Engineer: Which surface of the target does the binder cover?

Analyst: A helical face of an Hpt domain-containing protein from Rhodobacterales, where hydrophobic side chains lie among charged ones. The structures and outcomes here are model predictions, so experiments might show something different.

Engineer: The target sequence is: MIDWNRIRELRDEIGAEDFAEVAEMFVSEVDSSIDALRGGPDMGTLAEDLHFLKGSALNLGFAELSNQCQQGETAARGGHPETVDVQSIVAVYDASRQEFLNSALVKGAA

The 77-residue starting minibinder is: MSKERKVELIIKVMKRDYAKNPEAKKAFEELEKKLEGKPPDSLEVMEGLLELLEKYPPPKGYGPMIKRILKRLIKEN

Predicted starting complex, target first:
């Protein structure tokens, strides 16, 4: 699920002319982090990885991803990184990414 | 998106934002002169931009993401 009010705020902060390109740059950055998780999470850094993803998700308005990253971060910091459902986190991101990039806010700016 | 294009886009967004604050605008222009002729993805350019973001952080929003991107690109250099 996406917080469209947050995305509109981001568009206003960046500027409508550049929003689509900046959105692609931000998504590309998050893609890199998600791809690292797909390849196998590092249990020693997982809490930090999820903290980053949580912050990125909040900035992009990826509300469901942010919620799942928060839950995973809490579990990893609590000594239980192996309980984090990384596949679900990746799946939620992929769905949110598709919805975001196909939205009128991103495609309309192009 | 290439490393060069990412830094070019960051420069564009920062320049637009900094134009609203005369001190930040002047600092950005001074950085541009100092770095004239250097590739956008050079260490000198990326470190200079990061330093400016720390001195003149945007309010909430895109600033933390841009800092993260720059730090990662510097680390890859």

In binder helix 1, R5 forms a salt bridge with target E21, and L9 rests against target E21 and M25. Does R5Q+L9I strengthen the hold?

Analyst: No, predicted binding stays roughly where it was, so the start remains the current lead. Q5 has no steady contact, but I9 adds target V22 and binder K6 pairs with target E29, perhaps compensating.

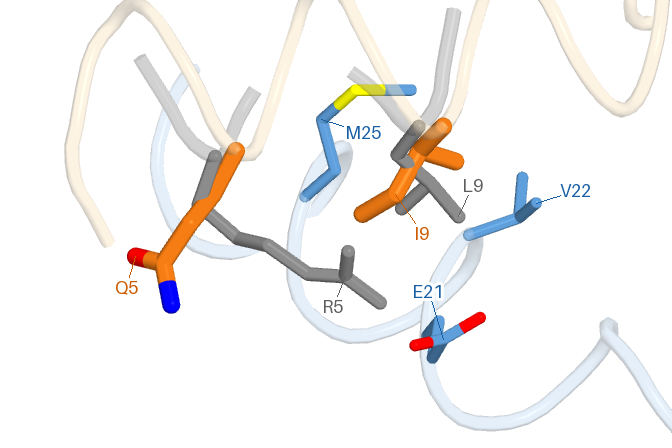
R5Q+L9I near target E21, V22 and M25, with old side chains gray, new ones orange and target residues blue. The close-ups each come from a single predicted structure, whose polar contacts are dashed; only those that persist from model to model count as bonds in the text.

Engineer: Binder R16 pairs with target D18. In helix 4, M65 touches target F26 and S56, and I69 target M25, F26 and E29. Does R16M+M65Y+I69K leave binding intact?

Analyst: No, it is predicted to impair binding, and no reliable pose emerges. Putting lysine on a hydrophobic patch could be costly, but the three edits can't be separated.

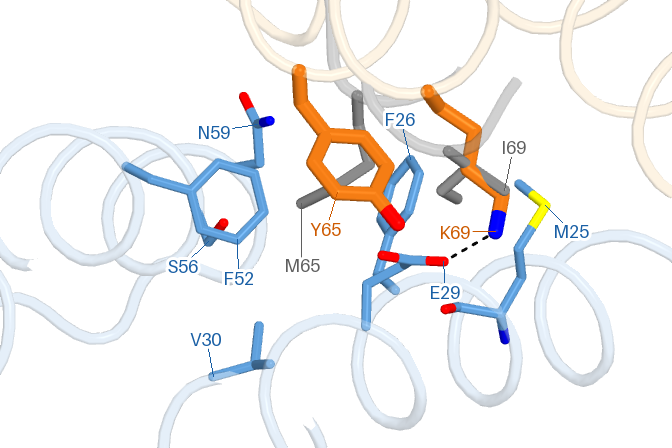
M65Y+I69K near target M25, F26, E29 and F52.

Engineer: Binder loop residue K60 grazes target E13. Is it correct that K60D outperforms the current lead?

Analyst: Correct, in the predictions, and it is kept. D60 only brushes target R6, while helix 1 gains contacts with target D18 and V22 and loses some with M25. An acid may suit the vicinity of R6 better than lysine does.

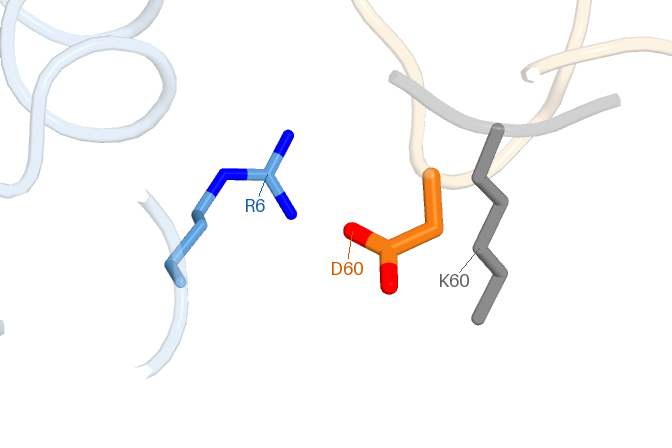
K60D near target R6.

Engineer: Binder R16 now pairs with target E9 and E13, D17 has no steady partner, and Y62 contacts target R6, L10, F26 and N59. Claim: R16F+D17Q+Y62E binds better. Agree?

Analyst: Agree, it is modelled to bind better, and all three carry forward. F16 lies against target E9, L10 and E13, Q17 hydrogen-bonds to target N59, and E62 forms a salt bridge with target R6. That charge pairing plausibly helps, though no edit is isolated.

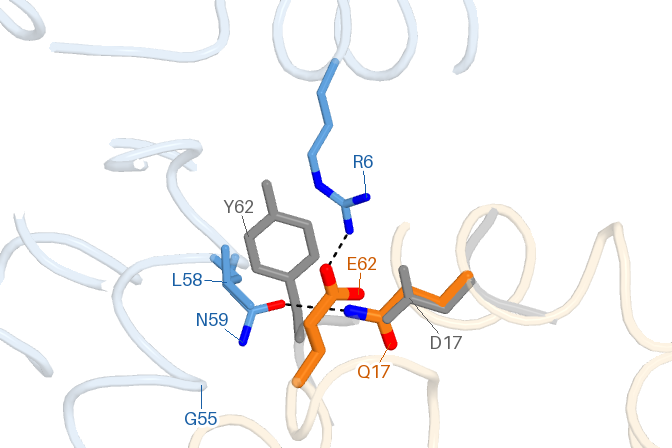
D17Q+Y62E near target R6, L58 and N59, with the old binder laid onto the new pose.

Engineer: Binder E62 also touches target L58 and N59, and P64 sits against target F52. Is E62D+P64Y worth it?

Analyst: Probably not; binding is predicted to fall. D62 keeps the salt bridge but loses target L58, Y64 only skims target H51 and F52, and binder Q17 loses its hydrogen bond. Aspartate may be too short here, or tyrosine may fit poorly.

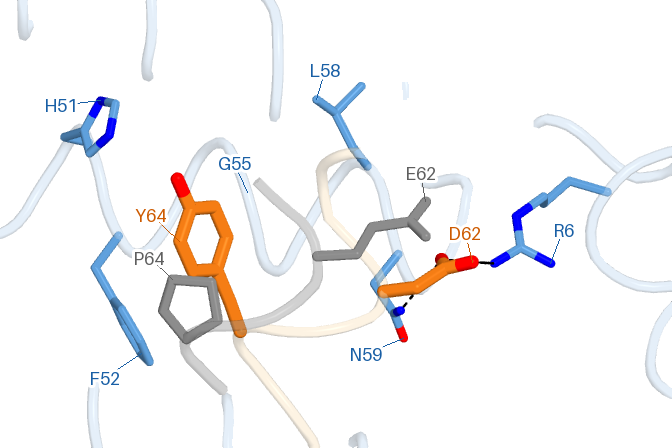
E62D+P64Y near target R6, H51, F52 and N59.

Engineer: With P64 still against target F52, is the P64E variant a stronger binder?

Analyst: Yes, predicted stronger, and it becomes the current lead. E64 hardly reaches target H51 and F52, and binder R68 loses contact with target E29, so the contacts don't explain the gain.

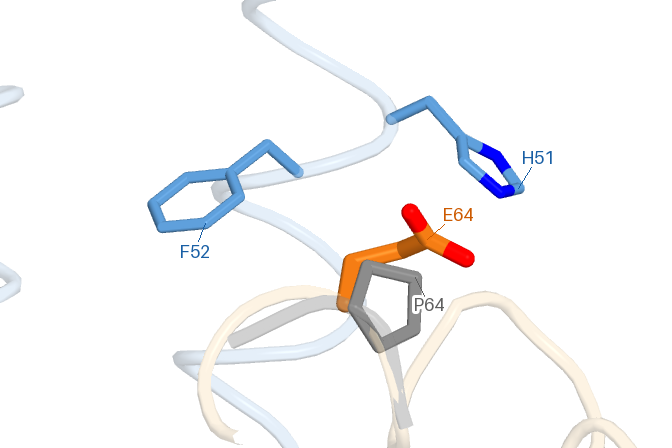
P64E near target H51 and F52.

Engineer: Binder M1 touches target E21, and L9 touches target D18, E21 and V22. Does M1T+L9F strengthen the hold?

Analyst: No, predicted binding gets much weaker. T1 has no steady contact, and although F9 keeps the same partners, binder V13 loses target V22. The bulky ring may push helix 1 away, though losing methionine could also matter.

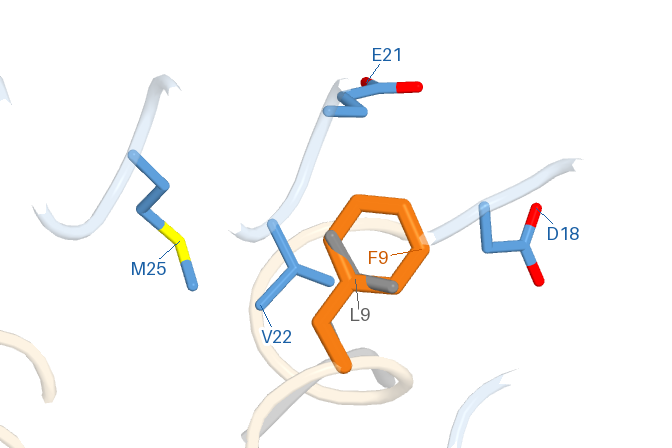
L9F near target D18, E21, V22 and M25.

Engineer: Binder I10 just reaches target M25, while M65 contacts target F26, E29, F52, S56 and N59. Does I10L+M65I leave binding intact?

Analyst: Yes, it improves predicted binding, and both edits stay. L10 settles against target M25 and F26, while I65 keeps F26, E29 and F52. Together they may fit the hydrophobic patch more snugly.

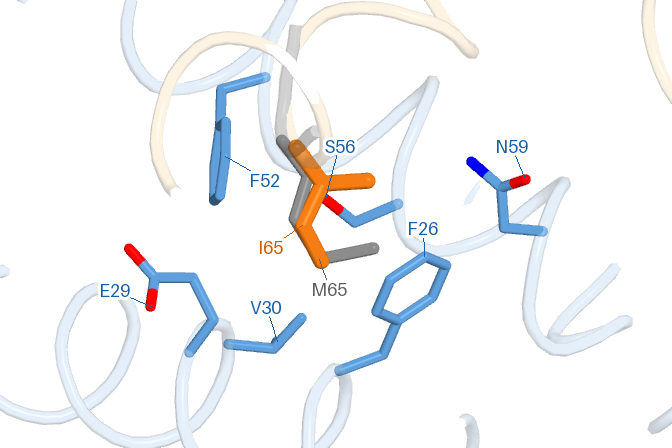
M65I near target F26, E29 and F52.

Engineer: Binder I66 now grazes target F26, and K71 has no steady contact. Is it correct that I66K+K71R outperforms the current lead?

Analyst: Incorrect; predicted performance is on par, so neither is kept. K66 hydrogen-bonds to target N59 while binder Q17 loses that bond, which looks like an even trade. R71 finds no partner.

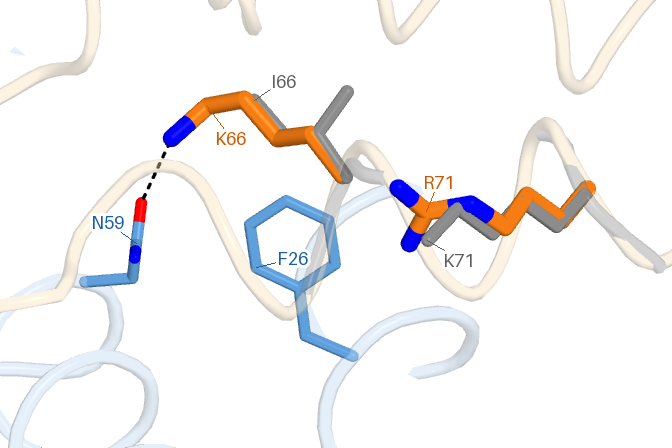
I66K+K71R, shown with target F26 and N59.

Engineer: Neither binder E4 nor A24, in helix 2, steadily touches the target. Claim: E4K+A24G binds better. Agree?

Analyst: Disagree; it is modelled as about equal. The new residues make no steady contact either, which probably explains it.

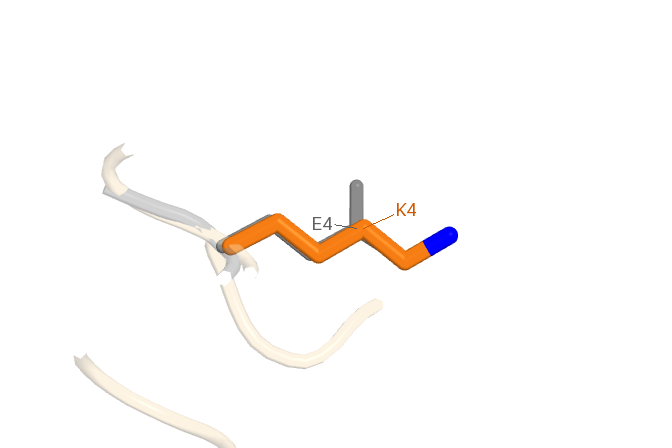
E4K, with no target residue close enough to draw.

Engineer: What about I66K alone, replacing that light touch on target F26? Worth it?

Analyst: Not for binding; no change is expected. K66 again takes over target N59 from binder Q17, and helix 1 loses contacts with target I14 and F26. R71 apparently made little difference earlier.

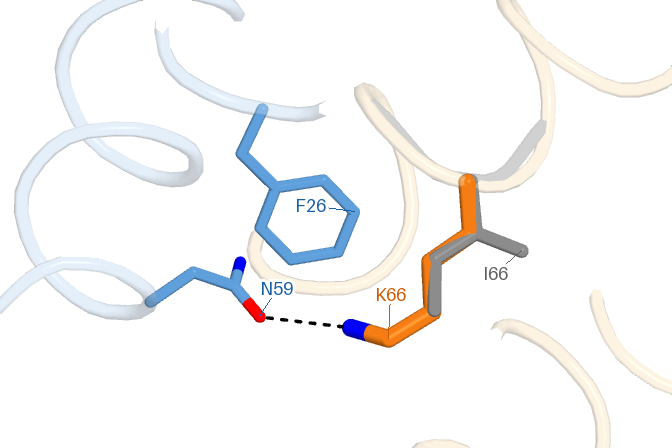
I66K near target F26 and N59.

Engineer: Binder E62 pairs with target R6, and I65 lies against target F26, E29 and F52. Is E62Y+I65Q a stronger binder?

Analyst: No, it is predicted to be far weaker. Y62 touches target R6 without a salt bridge. Q65 hydrogen-bonds to target N59 and the F26 backbone, but those bonds may not repay burying a polar group among aromatic rings.

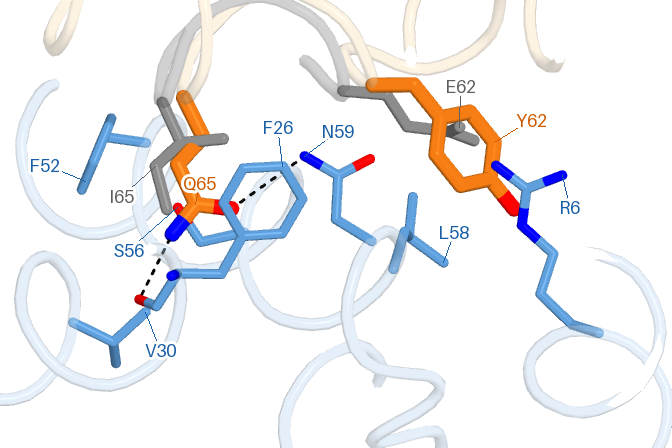
E62Y+I65Q near target R6, F26, F52 and N59.

Engineer: Binder loop residue N21 has no steady contact. Does N21E strengthen the hold?

Analyst: No, computed binding is about the same, probably because the glutamate finds no target partner either.

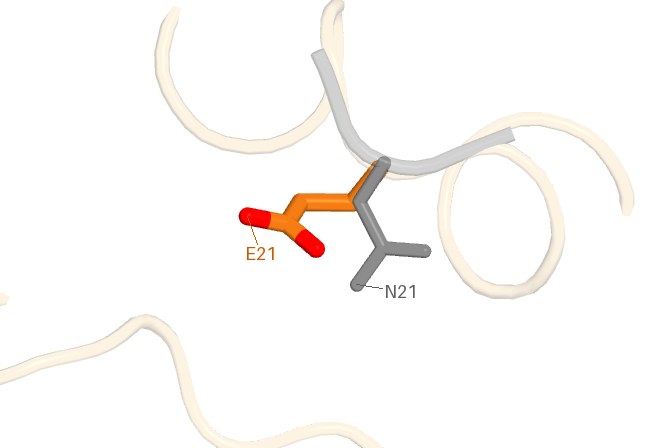
N21E, with no target residue close enough to draw.

Engineer: Binder loop residue G61 skims target H51 and G55, and I65 still meets target F26, E29 and F52. Does G61P+I65Q leave binding intact?

Analyst: No, predicted binding drops sharply. P61 touches target L58 while binder D60 loses it, and Q65 makes the same hydrogen bonds as before. Both variants with Q65 fare badly, which casts suspicion on it, though proline could also strain the loop.

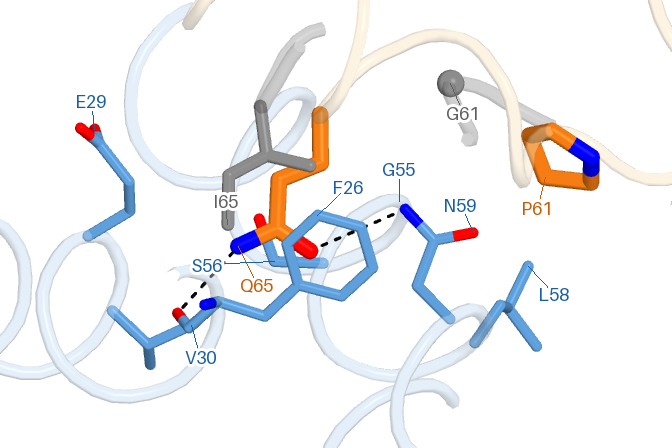
G61P+I65Q near target F26, S56, L58 and N59.

Engineer: Binder K3, in helix 1, and E32, in helix 2, have no steady target contacts. Is it correct that K3A+E32M outperforms the current lead?

Analyst: Correct, as modelled, and both are kept. Neither new residue steadily touches the target, so the contacts offer no explanation.

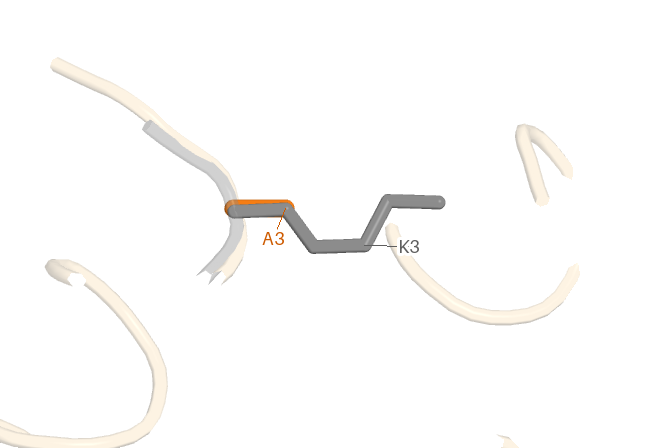
K3A, with no target residue close enough to draw.

Engineer: Binder R5 pairs with target D18 and E21, and D60 rests on target L58. Claim: R5H+D60Q binds better. Agree?

Analyst: Disagree; predicted binding is about equal, and the current lead stands. H5 hydrogen-bonds to target E21 and Q60 still touches target L58, suggesting neither charge is essential by now.

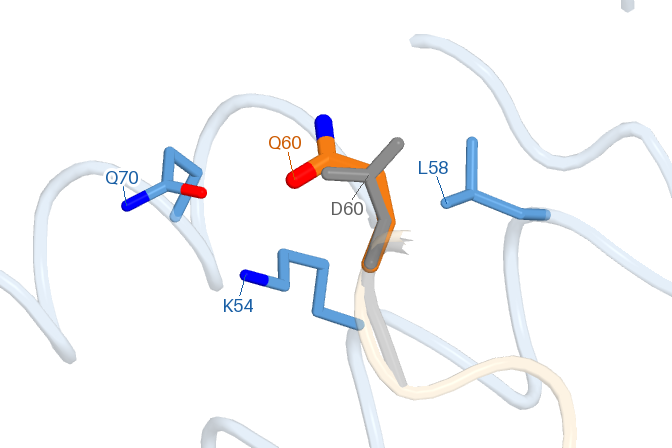
D60Q near target K54, L58 and Q70.

Engineer: Which design comes out best?

Analyst: The one carrying K3A+I10L+R16F+D17Q+E32M+K60D+Y62E+P64E+M65I. It is predicted to bind far better than the start, with a confidently modelled interface.

Its sequence is: MSAERKVELLIKVMKFQYAKNPEAKKAFEELMKKLEGKPPDSLEVMEGLLELLEKYPPPDGEGEIIKRILKRLIKEN

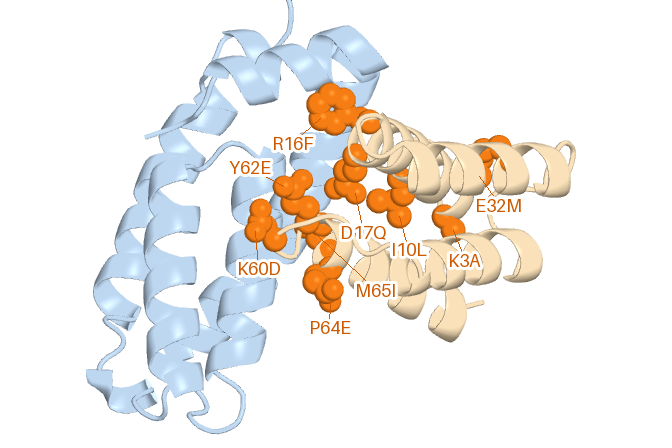
The whole final complex, with the target pale blue, the binder pale orange and side chains that differ from the start as orange spheres.

Engineer: So what does this target want from a binder?

Analyst: The predictions favor aliphatic side chains at binder positions 9, 10, 13, 65 and 69, covering target V22, M25, F26 and F52. Around that core, they favor glutamate at binder 62 facing target R6, a hydrogen-bond donor such as Q17 for target N59, and F16 against target L10. Basic binder residues meet the target's acids, R5 and K12 at D18 and R72 at E29, although position 5 tolerates change. Glutamate is preferred to proline at binder 64, for unclear reasons.

The predictions argue against polar side chains at binder 65 or 69, an aromatic ring at 9, and replacing E62 with aspartate or tyrosine. Each was tried only alongside other edits, so these warnings remain inferences.